The starting design was a 64-residue minibinder set against toluene-4-monooxygenase system protein D.

Target sequence: MTAAQTPATDQEKLVGPVVRGFDPSIVDAVIEAAYADNPDADIVIDDHAGYVRIHAPRFLRITRASLETAAGQEFPLHSLEPALVGFAGRIRYLGDDELHFYLDREE

Starting binder sequence: RRRYRGYAGMTKSEQILEAIRELIEEAERNEDFHVNYRAMRDYPPEYVRFVREAVERIERRRAQ

The predicted pose of the binder on its target:
Amino acid sequence: MTAAQTPATDQEKLVGPVVRGFDPSIVDAVIEAAYADNPDADIVIDDHAGYVRIHAPRFLRITRASLETAAGQEFPLHSLEPALVGFAGRIRYLGDDELHFYLDREE
Amino acid sequence: RRRYRGYAGMTKSEQILEAIRELIEEAERNEDFHVNYRAMRDYPPEYVRFVREAVERIERRRAQ
């Protein structure tokens, strides 16, 4: 037992996108999809100077289905590319249906 | 464009610099953070180079 360690408060590596905030309908859709696709994750939203960070510990999944539900219309995942100014962790597209952010190492 | 009166009087270049400062700060905070330079094709090239150089300096410090 490492009573001197606080891994949950100190060292949880967050993953996820940083989205350009000048299109609030895109930002809102990503936030809703993040909650819908990751119901048990501790999602952290941080809105700074026109960029919005939408992060979760270790893994974050964003699906086209949830984006379309949030947006009320077609939302293919490649439509995110111009707004995706950065990301934490690694990024992987599974076709045009799911977008995963995950850790590239497990140390 | 009409986010807050706090951006009144700032040029577009100043607004872009404020935004990229936050990306650099995130890169300092999180070693697994990556800037997506493809999303910055509409930024002045010198600003993109500034971000690249800042991120590279951070990464060099970490390698030490």
């Amino acid at each position: 037992m490492t009573a001197a360690q606080t891994p949950a408060t100190d060292q949880e590596k967050l993953v996820g996108p940083v989205v350009r905030g000048f299109d609030p309908s895109i930002v809102d859709a990503v936030i809703e999809a993040a909650y819908a696709d990751n119901p048990d994750a501790d999602i952290v939203i941080d809105d700074h100077a026109g960029y919005v960070r939408i992060h979760a510990p270790r893994f974050l999944r964003i699906t086209r289905a949830s984006l379309e539900t949030a947006a009320g219309q077609e939302f293919p995942l490649h439509s995110l590319e111009p707004a995706l100014v950065g990301f934490a962790g690694r990024i992987r597209y599974l076709g045009d249906d799911e977008l995963h952010f995950y850790l590239d190492r497990e140390e | 464009r009409r986010r807050y009166r706090g951006y009144a009087g700032m040029t577009k270049s100043e607004q872009i610099l404020e935004a990229i400062r936050e990306l650099i700060e995130e890169a300092e905070r999180n070693e697994d953070f990556h800037v997506n330079y493809r999303a910055m094709r509409d930024y002045p090239p010198e600003y993109v180079r500034f971000v690249r150089e800042a991120v590279e300096r951070i990464e060099r410090r970490r390698a030490q």

All structures and binding outcomes described here were computed, and none was measured.

The binder's first helix lay against the target's strands. Binder A19 and L23 rested on target Y51, binder E22 met target H48, and binder E26 formed a salt bridge with target R53. Binder D32, H34 and N36, in and beside a short strand, made backbone hydrogen bonds to target G89, F87 and V85 respectively, while binder F33 nestled against target V18, G86, F87 and A88. In the following loop, binder A39 and D42 engaged target R20, and binder Y43 hydrogen-bonded to target Y51.

Each step made one mutation in the baseline, meaning the best design up to that point.

## Step 1: M40I

With M40I, predicted binding stayed about level with the baseline. In the binder loop after the strand, methionine had only grazed target R20 and V85. The branched isoleucine settled against V85, and binder Q15 picked up target F22. These small additions brought no clear benefit, and M40 was retained.

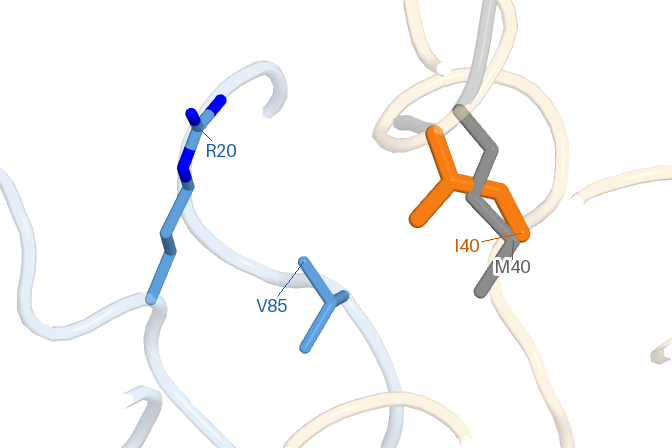
M40I is shown with the old side chain in gray, the new one in orange, and target R20 and V85 in blue. Here and below, any dashes link polar atoms that lie close in one sampled model; only those that persist from model to model count as bonds in the text.

## Step 2: R41E

R41E was evaluated next, and the resulting binder was predicted to be about as tight as the baseline. Neither side chain made lasting contact with the target from this loop position, which probably explains why reversing the charge mattered so little. Binder Q15 again met target F22. The mutation was not kept.

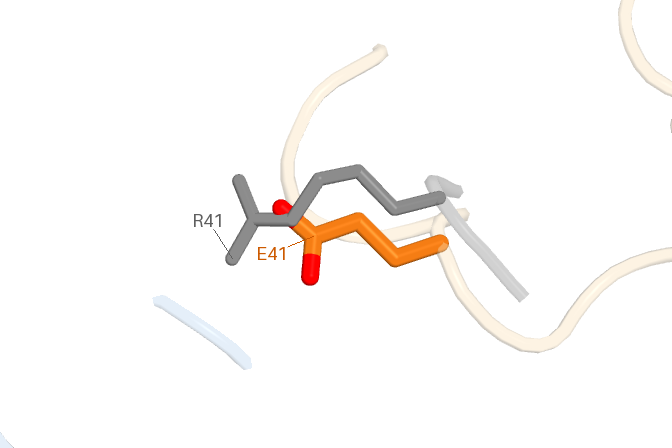
R41E is shown, with no target residue near enough to draw.

## Step 3: N36D

The N36D variant was compared with the baseline, and its predicted binding was judged worse. On the binder strand, N36 had hydrogen-bonded to the backbone of target L84 and paired its own backbone with that of V85. The aspartate variant could not be placed reliably. Asparagine's amide can donate a hydrogen bond to a backbone carbonyl, whereas a charged aspartate cannot, so the missing donor is a plausible cause. N36 stayed.

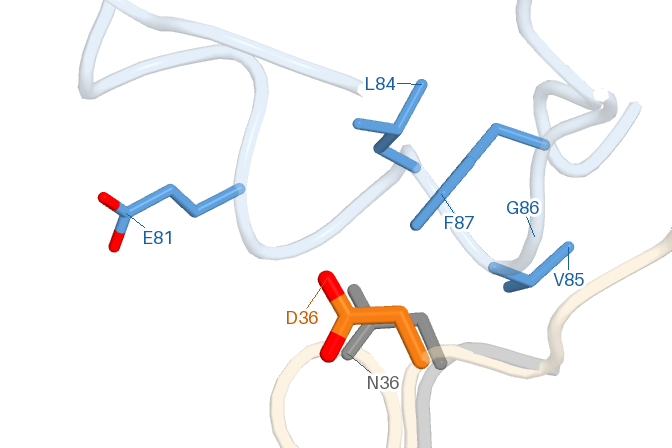
N36D is shown with target E81, L84, V85, G86 and F87.

## Step 4: E22D

E22D yielded a binder expected to grip the target about as firmly as the baseline. Glutamate on the first helix had leaned on target H48. The shorter aspartate preserved that contact and the charge, while also touching target Y51 and hydrogen-bonding to the backbone of G50. The extra contacts gave no evident advantage, and the baseline stood.

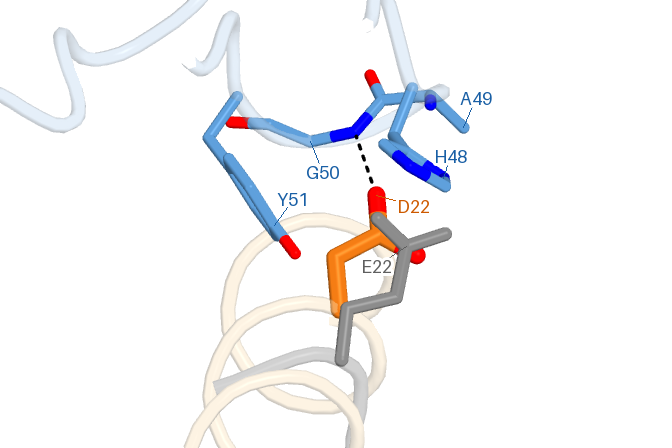
E22D is shown with target H48, A49, G50 and Y51.

## Step 5: R29K

On evaluation, R29K was modelled as binding about as strongly as the baseline. This first-helix arginine had placed a positive charge near target R53, and lysine did the same, leaving any repulsion there in place. Binder D32 was no longer close to the like-charged target D104. R29 was retained.

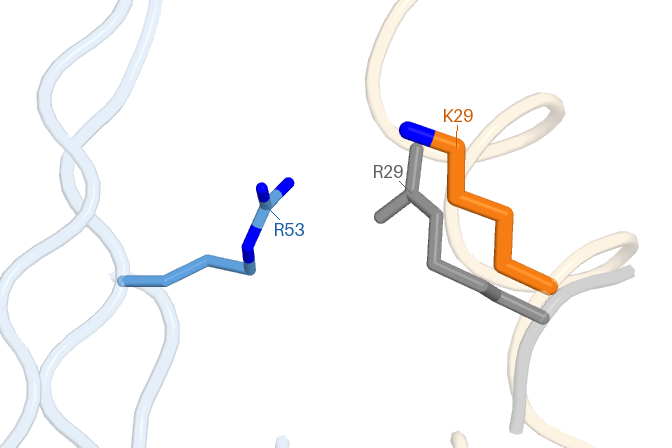
R29K is shown beside target R53.

## Step 6: A19S

With A19S, predicted binding improved on the baseline. Alanine on the first helix had sat against target Y51, and serine sat there too. Serine adds a hydroxyl while remaining small, but no new contact appeared at this step to explain the gain. A19S was carried forward into the new baseline.

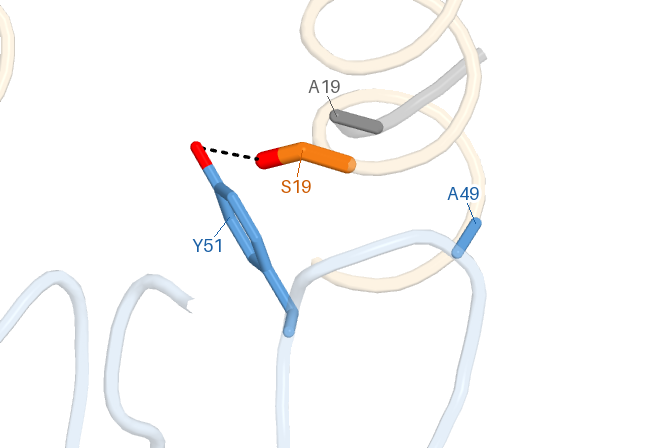
A19S is shown with target A49 and Y51.

## Step 7: R5N

The next mutation was R5N, and the result was predicted to be about as tight a binder as the baseline. Arginine in the binder's N-terminal loop had lain against target D47, whereas asparagine found no stable partner. Elsewhere, binder E26 came against target R53 and binder S19 lost its contact with target Y51. The arginine's contact seemed dispensable, but the mutation was not adopted.

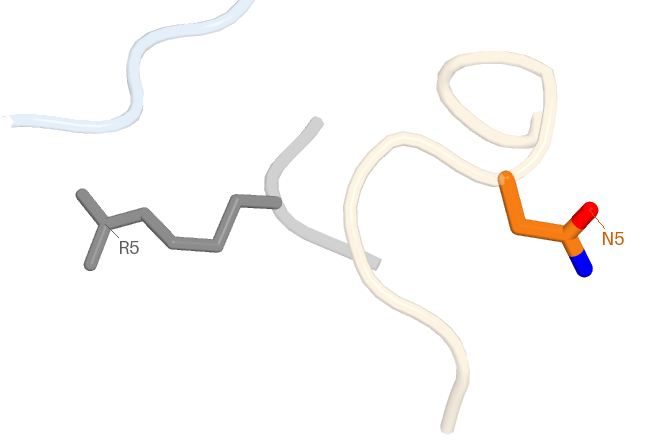
R5N is shown with the old binder laid onto the new pose and no target residue close enough to draw.

## Step 8: R5P

Set against the baseline, the R5P variant was judged roughly equivalent in computed binding. Proline gave up the contact with target D47 and only brushed A49. Binder Y7 now met target A49 and hydrogen-bonded to the G50 backbone, while the contacts of binder E26 and S19 changed as in the previous step. Tolerance of both asparagine and proline suggested that little depended on this side chain. R5 stayed.

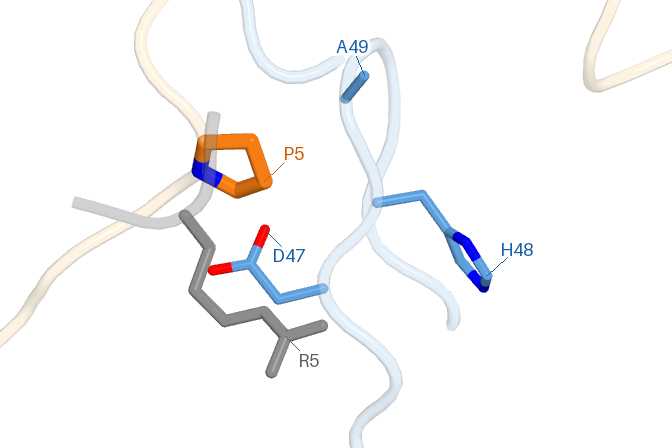
R5P is shown with target D47, H48 and A49.

## Step 9: Y47V

Y47V gave a binder predicted to hold the target about as firmly as the baseline. Position 47 lay on the binder's second helix, where neither tyrosine nor the smaller, hydrophobic valine touched the target consistently. Contacts elsewhere were unchanged, and valine was not carried forward.

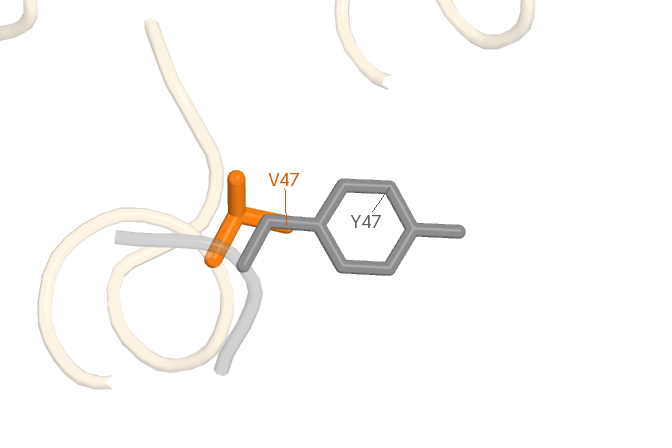
Y47V is shown, with no target residue within drawing range.

## Step 10: Q15I

When Q15I was evaluated, its modelled binding was about as strong as the baseline's. Glutamine on the first helix had rested against target F22. Isoleucine instead met the target loop at A49 and G50, and binder Y4 gained contact with target D47. One set of contacts may simply have replaced another of similar value. Q15 was retained.

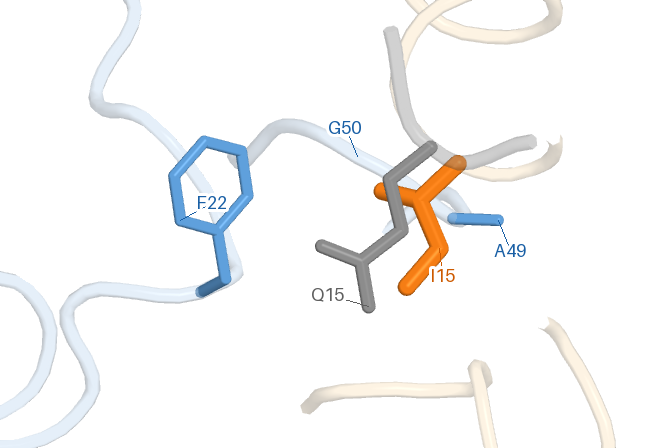
Q15I is shown with target F22, A49 and G50.

## Step 11: F33Y

For F33Y, predicted binding improved relative to the baseline. On the binder strand, phenylalanine had contacted target V18, G86, F87 and A88. Tyrosine kept V18 and A88 but traded the others for target R53 and H55, hydrogen-bonding to both. A ring tipped with a hydroxyl plausibly suited this spot, where nonpolar surface bordered polar side chains.

The pose also shifted, so the gain may not have been purely local. Binder R1 paired backbones with target I45, and binder R2 touched I45 and formed a salt bridge with target D47. Binder R29 left the vicinity of target R53, binder K12 lost target F22, and the backbone of binder A39 lost its hydrogen bond to target R20. The baseline became A19S/F33Y.

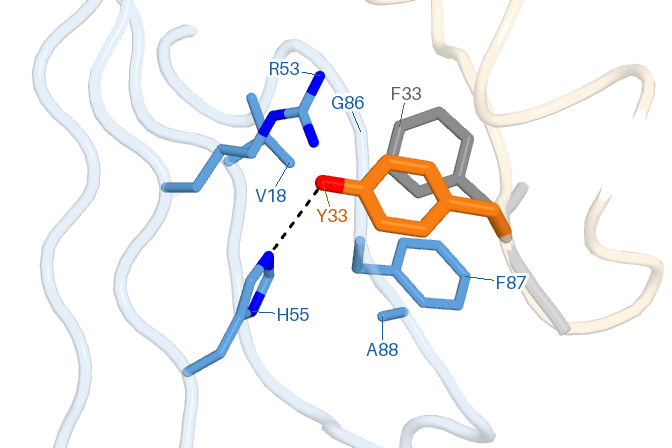
F33Y is shown with target V18, R53, H55, G86, F87 and A88.

## Step 12: M40F

M40F came next, and the resulting binder was predicted to be looser than the baseline. Both methionine and phenylalanine lay against target V85. Binder A39 regained its hydrogen bond to target R20, but binder R1 and R3 lost their backbone bonds to target I45, and binder R2 lost its salt bridge to target D47. Since isoleucine had been tolerated earlier, the larger, rigid ring may have disturbed how the binder sat. M40 stayed.

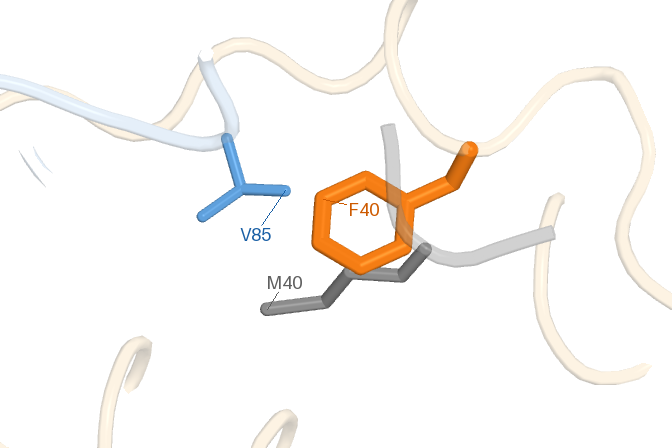
M40F is shown beside target V85.

## Step 13: E26W

The E26W variant was weighed against the baseline, and its predicted binding was judged far worse. Glutamate on the first helix had formed a salt bridge with target R53, and with tryptophan no dependable pose emerged. The mutation both removed a complementary charge and added a bulky ring, and either could have been responsible. E26 was retained.

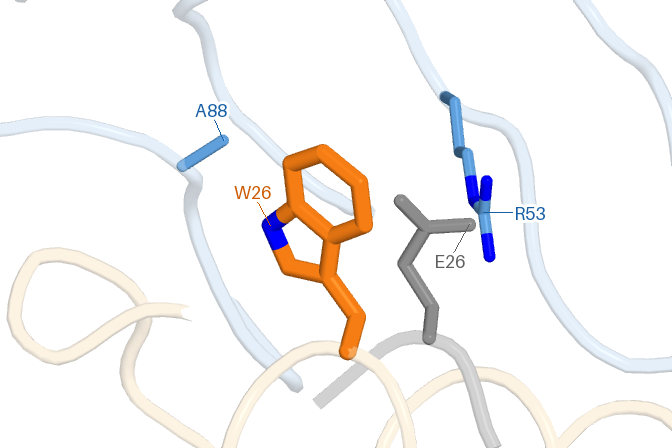
E26W is shown with target R53 and A88.

## Step 14: S19F

S19F yielded a binder expected to grip the target far less firmly than the baseline. By now, binder S19 fitted against target A49 and Y51, hydrogen-bonding to the A49 backbone and, through its own backbone, to Y51. The placement of the phenylalanine variant was uncertain. A site that accepted alanine and serine probably lacked room for an aromatic ring. The mutation was dropped.

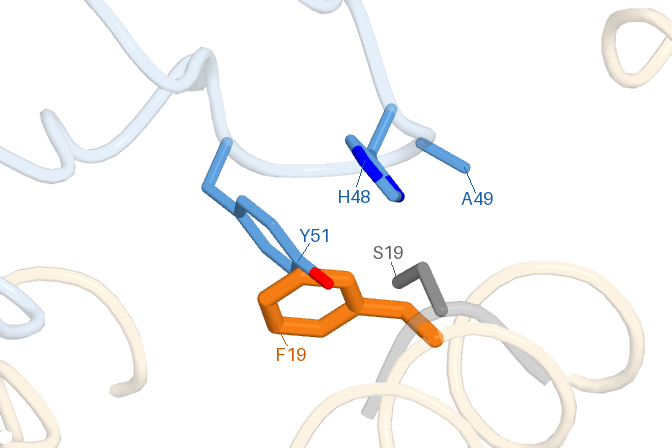
S19F is shown laid onto the earlier design's pose, with target H48, A49 and Y51.

## Step 15: S19K

On evaluation, S19K was predicted to bind far more weakly than the baseline. Serine's close fit against target A49 and Y51 gave way to a complex that could not be modelled with confidence. Lysine is flexible and charged where phenylalanine is rigid and nonpolar, so their shared outcome pointed to size, although burying a charge may have added to the cost. S19 stayed.

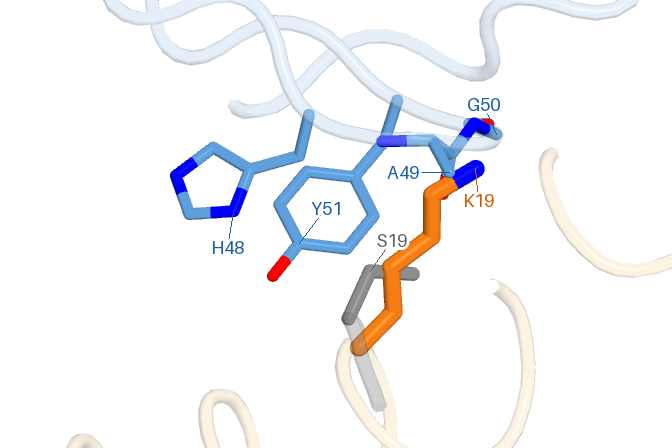
S19K is shown laid onto the earlier design's pose, with target H48, A49, G50 and Y51.

## Step 16: Y47S

With Y47S, predicted binding improved greatly over the baseline. Neither tyrosine nor serine made persistent contact with the target from the second helix. Elsewhere, binder A39 recovered its backbone hydrogen bond to target R20, and binder Y43 came against R20. Binder R5 was no longer near the like-charged target R53, and binder D42 lost contact with target F22.

No direct contact explained the gain, though serine may have let the preceding loop settle differently. Valine had been neutral here, but it was tested before F33Y, so the difference could reflect either the side chain or the background. Y47S joined the baseline.

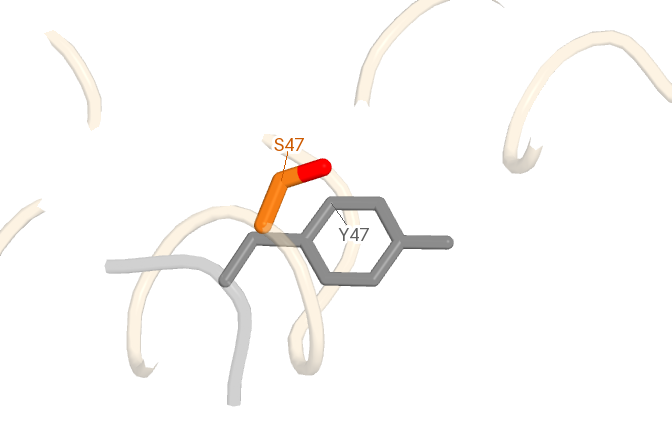
Y47S is shown, with no target residue near enough to include.

## Step 17: R1I

R1I was then evaluated, and the result was predicted to be about as tight a binder as the baseline. The N-terminal arginine had only skimmed target I45, while isoleucine made backbone hydrogen bonds with target I43 and I45. Such bonds need no particular side chain, and at a chain end they may have contributed little. The mutation was not kept.

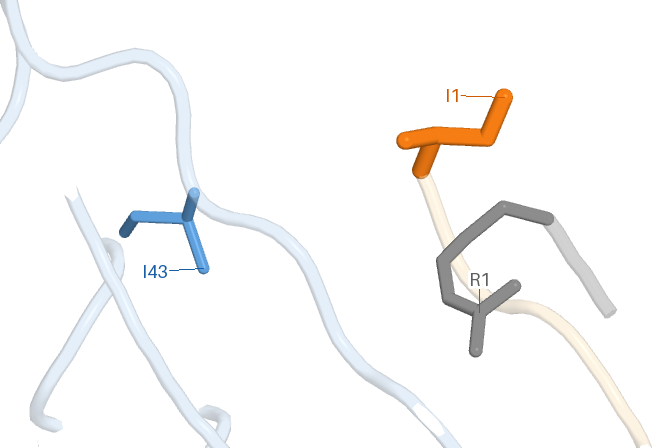
R1I is shown with target I43, the old binder having been laid onto the new pose.

## The final design and what the target wants

The best design was A19S/F33Y/Y47S, with far better predicted binding than the start and a confidently modelled interface.

Final binder sequence: RRRYRGYAGMTKSEQILESIRELIEEAERNEDYHVNYRAMRDYPPESVRFVREAVERIERRRAQ

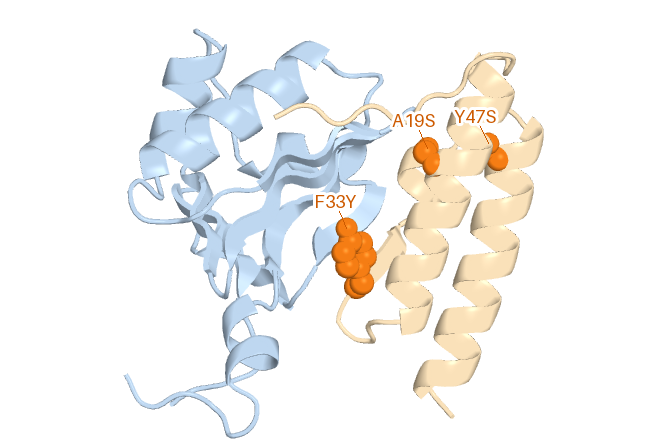
The whole final complex is shown with the target in pale blue, the binder in pale orange and the side chains that differ from the start as orange spheres.

The predictions favored a binder that paired a strand with the target backbone from L84 to G89 and held a helix close against target A49 and Y51. On that helix, they favored a small residue at binder position 19, with serine ahead of alanine, and glutamate at 26 opposite target R53. On the strand, they preferred tyrosine to phenylalanine at 33 and asparagine to aspartate at 36. In the final model, binder Y33 still lay against target V18, R53 and A88 but lacked its earlier hydrogen bonds, so those bonds may not explain its advantage.

Binder I16 and L23 supplied hydrophobic contact, H34 paired with target F87, and A39, D42 and Y43 gathered around target R20, though none of these positions was varied. Against target V85, binder position 40 accepted methionine or isoleucine. Away from the interface, serine was strongly favored at binder position 47, while the mutations tried at 1, 5, 15, 22, 29 and 41 made little difference, even when they added contacts. The changes to avoid, according to the predictions, were large side chains at binder position 19, tryptophan in place of the salt bridge at 26, aspartate at 36 and phenylalanine at 40.